# Side-chain substitutions in a minibinder against a fructose phosphotransferase

The surface covered by the binder was a patch of helices and adjoining loops, mixing nonpolar side chains with charged and polar ones. It belonged to protein-N(pi)-phosphohistidine--D-fructose phosphotransferase from Hyphomicrobiales, and the sequence used may represent one domain of that protein.

Target sequence: MIGDKILVIAVTGCVSGVAHTYMAAEAIREICRKQGWRVQVETQGALGIENPLTPEVIETADVVVLAADVDLADLDRFAGRRIIRTDVRTPLRMPDRIARAVARVAHLQNGYVMDL

Starting minibinder, 71 residues: SNSDDLFEYTVKFIIDIDGKIKIPITLIFRDIPKDNFDQIDEVITKIVNQYKKLGKVKITDFRLRRNDDDQ

This is the structural model for those sequences.
């Protein structure tokens, strides 16, 4: 992956507060911007699903970040992808931890799942 | 580099009343320390919940900028 830009896709979700879902999405976008990674983020919050990931972007993604305090909808679309699972707050509180996890997982076998 | 940085949070949403009336709302929170994101979430949530009494609420923009990123 050295020399090629990583494509990160993410899904964020939370029921305890409205803004955490969007704060996490923005945090993930900022992490990826600082690393030079491409990123698309879908939100599944109290206001519904927004910015849904397309089949094309899922097919090409290097890493899936699931940052949620709730069961996310439609997770079967990520079957066989490299997945990082974390809570909704970690991208806000510990952005370097997310960045290191993405960089590591992007080099692992397809279907690898990391729990933060 | 810790809690010294102050941030501006911008939240835009639309209140859709019966699919016919669309009210855009912009909230701006200035001079917010980095450590206060939970408190900002609580405030935004309370505001959004009040507006949900009027109609369907959709977040259309959420931005975070450091206050002195002007130059």
């Amino acid at each position: 992956m050295i020399g090629d830009k990583i494509l990160v896709i993410a899904v964020t979700g939370c029921v305890s507060g409205v803004a955490h879902t969007y704060m996490a999405a923005e945090a993930i976008r900022e992490i990826c911007r600082k690393q030079g990674w491409r990123v698309q983020v879908e939100t599944q919050g109290a206001l519904g699903i927004e910015n849904p990931l397309t089949p094309e972007v899922i097919e090409t993604a290097d890493v899936v970040v699931l940052a949620a305090d709730v069961d996310l909808a439609d997770l079967d679309r990520f079957a066989g992808r490299r997945i990082i699972r974390t809570d909704v707050r970690t991208p806000l509180r510990m952005p370097d931890r997310i960045a290191r996890a993405v960089a590591r997982v992007a080099h692992l076998q397809n279907g690898y799942v990391m729990d933060l | 580099s810790n809690s010294d940085d102050l941030f501006e949070y911008t939240v835009k949403f639309i209140i859709d009343i019966d699919g016919k009336i669309k009210i855009p709302i912009t909230l701006i929170f200035r001079d917010i320390p980095k450590d206060n994101f939970d408190q900002i979430d609580e405030v935004i949530t309370k505001i959004v919940n009040q507006y949900k009494k009027l109609g369907k609420v959709k977040i259309t923009d959420f931005r975070l900028r450091r206050n002195d990123d002007d130059q």

The target's helices contributed A19, H20, Y22, M23, E26, K34, L92 and R93 to the site, and its loops contributed G17, V18, L47, E50 and R89. All structures and binding outcomes described here were computed, not measured. Each variant was built on the best design at that point, called the parent sequence, and compared with it. Substituted positions always belong to the binder.

## D to H at position 41

The first variant replaced an aspartate in the binder's helix with histidine. The starting design had no reliable placement on the target, so the partners of D41 were unknown. The substitution was expected to hurt binding and was dropped. The placement stayed uncertain, but the loss of a small, negatively charged side chain may have mattered.

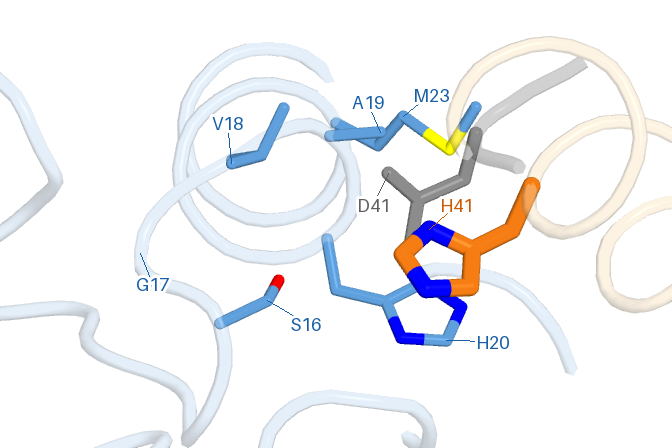
D to H at position 41 near target V18, A19 and H20, with the old side chain gray, the new one orange and target residues blue. Each close-up shows one of several predicted models, with close polar atoms joined by dashes; a bond that most other predictions lack is treated as absent in the text.

## I to Y at position 44

Tyrosine replaced the helical I44, whose contacts were likewise undefined. This change was expected to hurt, and the parent sequence stood. No dependable contacts emerged, although a large ring with a polar hydroxyl might fit poorly where an aliphatic side chain had been.

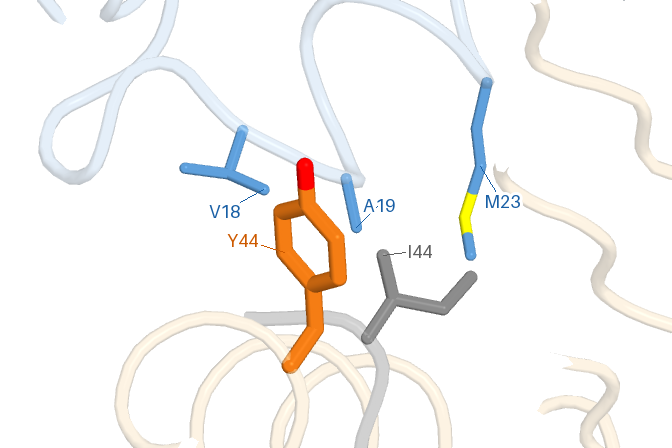
I to Y at position 44, with target V18, A19 and M23.

## F to M at position 37

F37, a helix residue with no assignable partners, became a flexible methionine. Predicted binding was about the same, so phenylalanine was kept. The complex remained unresolved, and the shared hydrophobicity of the two residues offered only a tentative explanation.

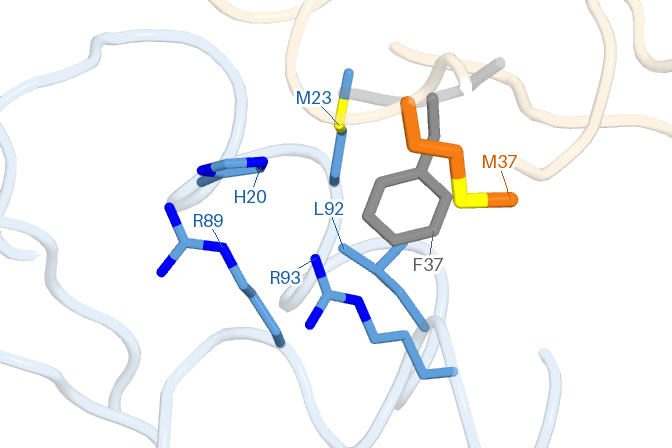
F to M at position 37, with target H20, M23, L92 and R93.

## D to L at position 41 and I to L at position 59

Leucine was placed at both D41 in the helix and I59 in the third strand, neither of which had known contacts. Together the substitutions were expected to hurt, and both were discarded. Their effects could not be separated or traced to an interface, though removal of D41 had again accompanied a setback.

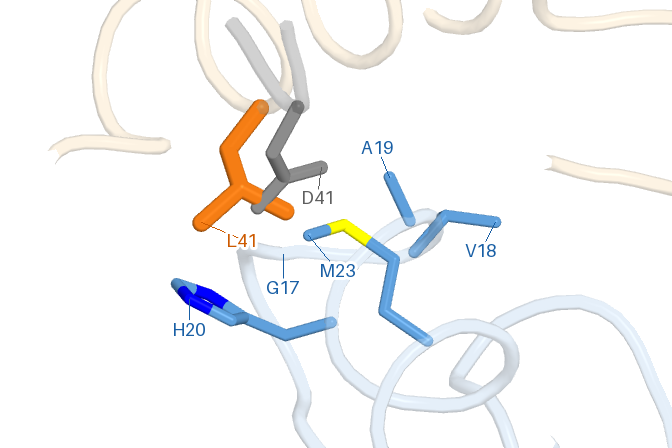
D to L at position 41, with target G17, V18, A19 and H20.

## V to M at position 57

In the third strand, V57, whose partners were uncertain, gave way to the longer methionine. The substitution was expected neither to help nor to hurt and was not retained. Extra nonpolar reach did not settle the binder on the target.

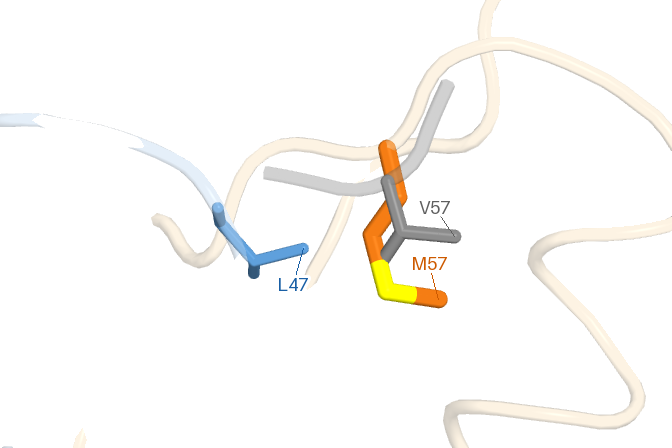
V to M at position 57, with target L47.

## I to L at position 44

This variant exchanged the helical I44, with its undetermined contacts, for the isomer leucine. Little change in binding was expected, and the parent sequence was kept. No trustworthy interface appeared, but the contrast with tyrosine suggested that size or aliphatic character mattered more here than branching.

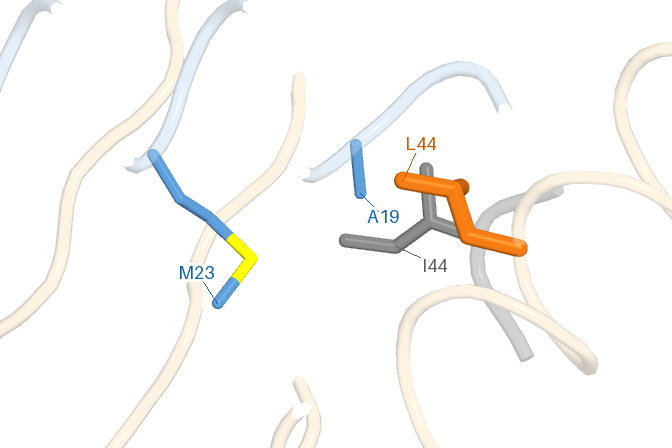
I to L at position 44, with target A19 and M23.

## F to W at position 62

The loop residue F62, which had no established partners, was enlarged to tryptophan. The larger ring was expected to hurt and was rejected. Its bulk or its polar ring nitrogen may have been hard to accommodate, though the modelled complex was too uncertain to show this.

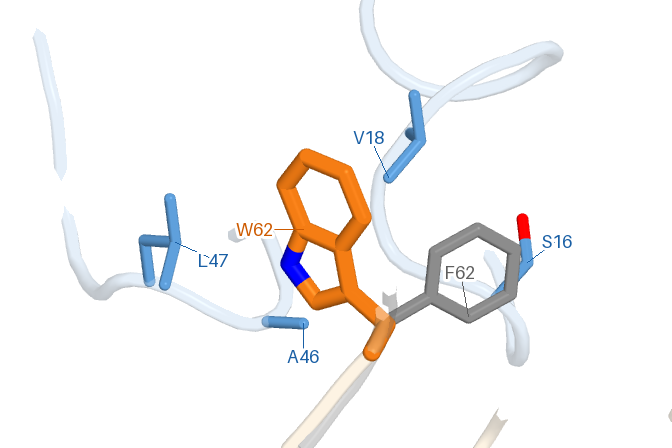
F to W at position 62, with the old binder superimposed on the new placement beside target V18, A46 and L47.

## K to M at position 52

Methionine replaced K52 in the helix, removing a positive charge whose partners were unknown. The prediction was essentially unchanged, and lysine stayed. The binder again lacked a definite position, and the charge appeared dispensable in this background.

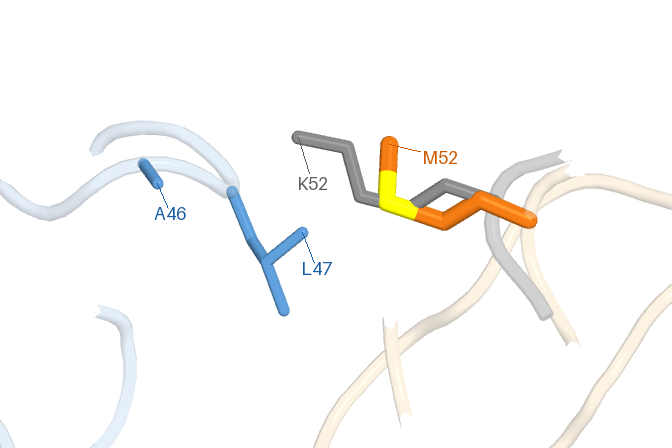
K to M at position 52, with target A46 and L47.

## K to D at position 58 and I to V at position 59

Two neighbours in the third strand, both without defined contacts, changed together: the charge at K58 was reversed and I59 was shortened. The pair was expected to hurt and was set aside. With no reliable interface to inspect, both the low strand propensity of aspartate and the lost nonpolar bulk remained plausible causes.

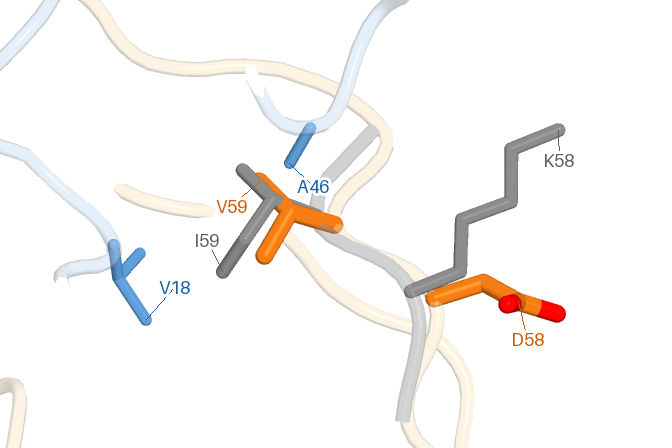
K to D at position 58 and I to V at position 59, with the old binder overlaid on the new placement near target V18 and A46.

## K to R at position 52 and K to I at position 58

The helical K52 kept its charge as arginine, while K58 in the strand became nonpolar. Neither lysine had identifiable partners. This combination was expected to hurt, leaving the parent sequence in place. No contacts explained the result; both variants lacking K58 had fared worse, but each carried a second substitution.

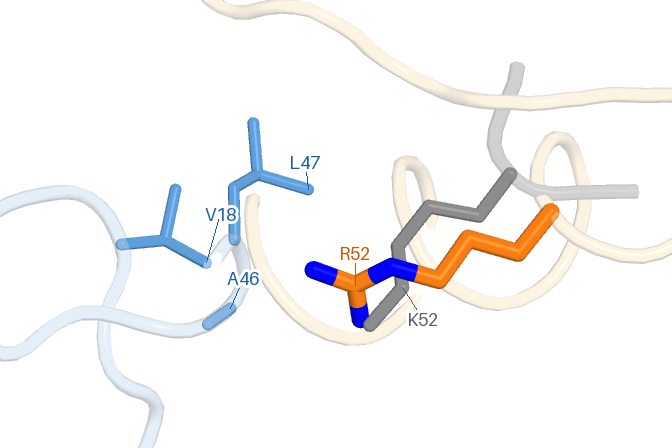
K to R at position 52, with target V18, A46 and L47.

## I to Q at position 59

I59, its contacts unresolved, was next changed alone, to glutamine. The substitution was expected to hurt and was not adopted. Although Q59 could not be placed with confidence, a polar amide was probably a poor replacement for a branched hydrophobic residue well suited to a strand.

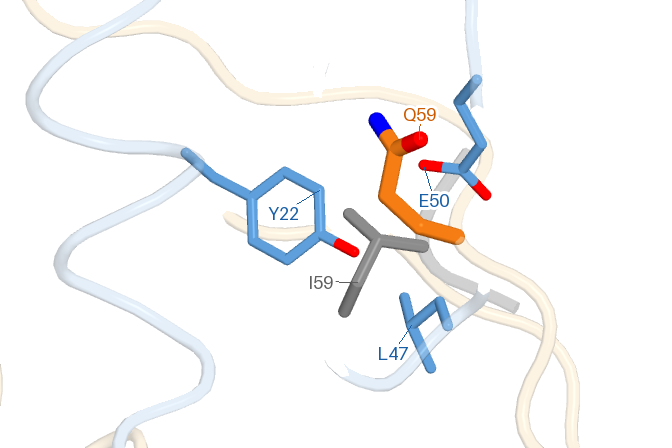
I to Q at position 59, with target Y22, L47 and E50.

## V to Q at position 48

Glutamine was also introduced at V48, a helix residue of unknown contacts. It was expected to hurt binding, so valine remained. The variant had no credible docking arrangement. Because glutamine generally suits helices, the loss of a compact nonpolar group seemed a likelier cause than a weakened helix.

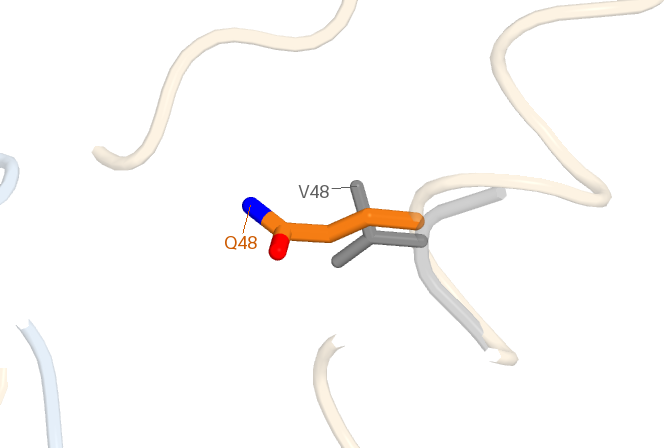
V to Q at position 48, with the old binder overlaid on the new placement and no target residue near enough to draw.

## D to E at position 38

D38, in the helix and without assigned partners, was lengthened by a methylene group to glutamate. Binding was expected to stay about level, and the change was not carried forward. The interface remained undefined, but conserving the negative charge may have made the exchange tolerable.

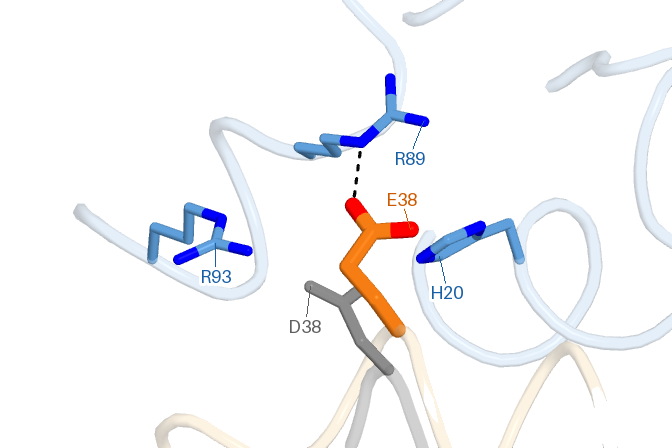
D to E at position 38, with target H20, R89 and R93.

## F to R at position 37

Arginine took the place of the helical F37, whose contacts were uncertain. This substitution was expected to hurt and was abandoned. No firm contacts could be read for R37. Since methionine had been tolerated, the position seemed to prefer a hydrophobic side chain to a positive one.

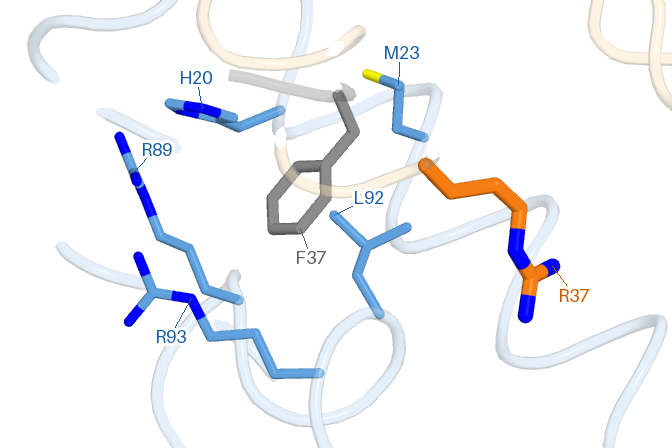
F to R at position 37, with target R89, L92 and R93.

## T to L at position 45

T45, another helix residue with no known partners, became leucine. The exchange was expected to hurt, and threonine was retained. Either the lost hydroxyl or the added bulk could have been responsible, and the poorly defined complex did not distinguish them.

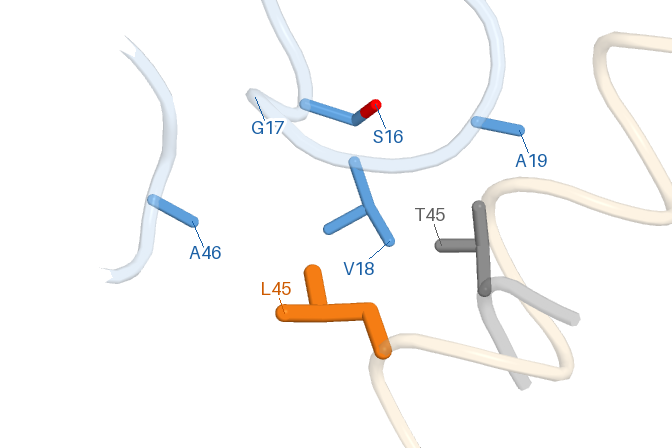
T to L at position 45, with target G17, V18 and A19.

## N to S at position 36 and L to F at position 64

The loop residue N36 was shortened to serine, and L64 in the fourth strand became phenylalanine. Neither original residue had definable contacts. The pair was expected to help, and this variant became the parent sequence.

The binder now had a credible position on the target. Its F64 lay against target M23, E26 and L92, whereas S36 made no persistent contact. A broad aromatic ring plausibly covered the nonpolar methionine and leucine better than the old side chain could. However, neither substitution was tested alone, and serine might have contributed through the shape of the loop.

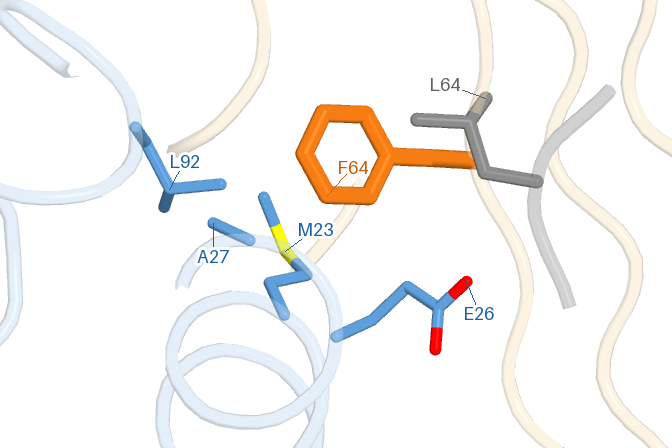
L to F at position 64, with target M23, E26, A27 and L92.

## K to G at position 34

Glycine replaced the binder's K34, a loop residue that had no lasting contact with the target. This substitution was expected to help and joined the previous two in the parent sequence.

G34 did not engage the target either, and elsewhere a salt bridge between binder R63 and target E26 disappeared. The contacts therefore did not explain the gain. Glycine permits backbone angles that other residues resist, so it may have eased the loop leading into the helix.

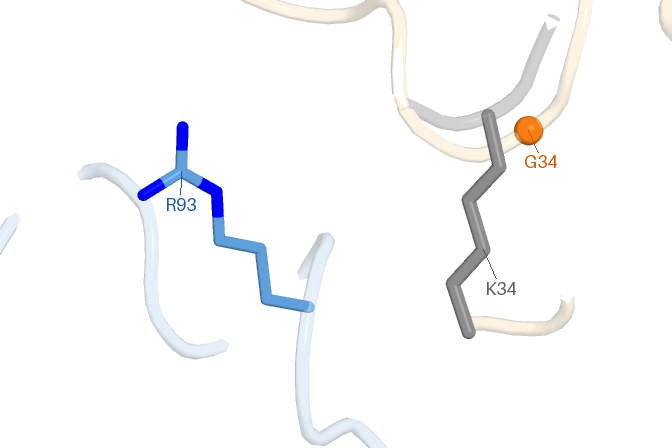
K to G at position 34, with target R93.

## I to T at position 32

In the second strand, I32 had no consistent contact with the target and was changed to threonine, which is also branched but smaller and more polar. The substitution was expected to help greatly, and it was kept.

T32 likewise formed no stable contact. Elsewhere, packing was lost between binder Y9 and target M23, binder F62 and target A19, and binder F64 and target E26. These losses did not account for so large an improvement. An adjustment within the binder's fold may have changed how it sat on the target.

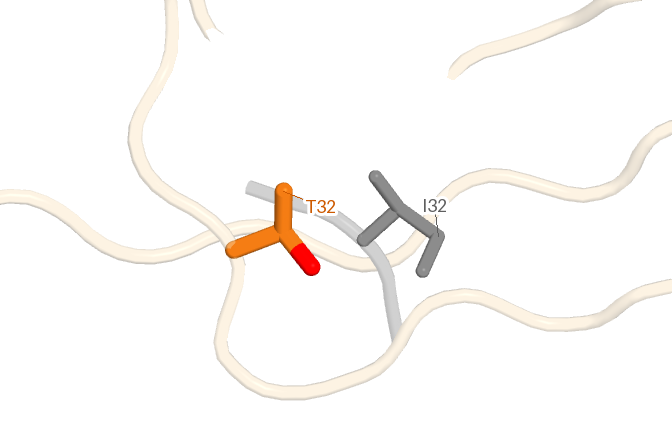
I to T at position 32, with no target residue close enough to be shown.

## The resulting design

The best design combined I to T at position 32, K to G at position 34, N to S at position 36 and L to F at position 64. Its predicted binding was far better than that of the starting design, and its interface was modelled with confidence.

Final sequence: SNSDDLFEYTVKFIIDIDGKIKIPITLIFRDTPGDSFDQIDEVITKIVNQYKKLGKVKITDFRFRRNDDDQ

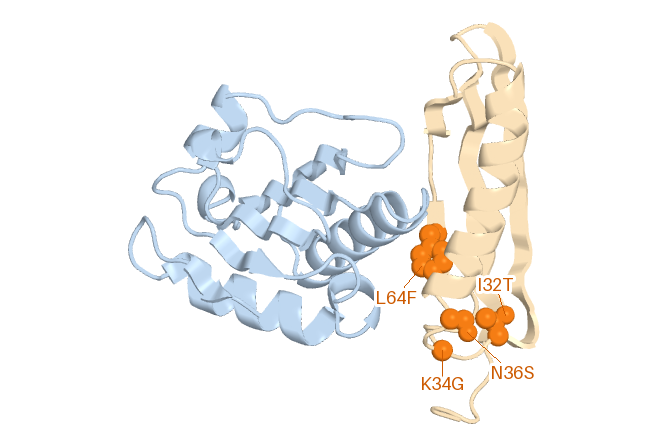
The whole final complex, with the target pale blue, the binder pale orange and side chains that differ from the start as orange spheres.

## What the predictions favored against this target

The polar part of the modelled interface came from the binder's helix. D38 formed salt bridges with target R89 and R93 and a hydrogen bond with target H20. D41 lay against target G17, A19 and H20, hydrogen bonding to that histidine and to the backbone of V18 and A19. Binder T45 rested on target V18 and also bonded to its backbone. The predictions thus favored an acid at position 38, aspartate at 41 and a small hydroxyl-bearing residue at 45.

The helix also supplied nonpolar contacts: F37 met target L92 and R93, I40 met M23, I44 met A19, and V48 met V18 and L47. Beyond the helix, binder I59 covered target Y22 and L47, F62 covered Y22 and M23, and F64 covered M23 and L92. The favored pattern was a hydrophobic residue at 37, moderately sized aliphatic residues at 44, 48 and 59, and phenylalanine at 62 and probably 64. Position 40 was never varied.

This geometry also suggested what to avoid. Arginine at 37 would bring a positive charge beside target R93, glutamine at 48 or 59 would put an amide against target L47, and larger rings at 44 or 62 might crowd the interface. Replacing D41 or T45 would risk their hydrogen bonds to the target backbone. These readings remained inferences, because those variants were tested before the binder had a reliable placement.

Finally, the predictions favored threonine at 32 and glycine at 34, although neither steadily touched the target. The preferred binder kept its acidic and hydrophobic contact residues while changing the strand and loop preceding its helix, which may have governed how those residues were presented.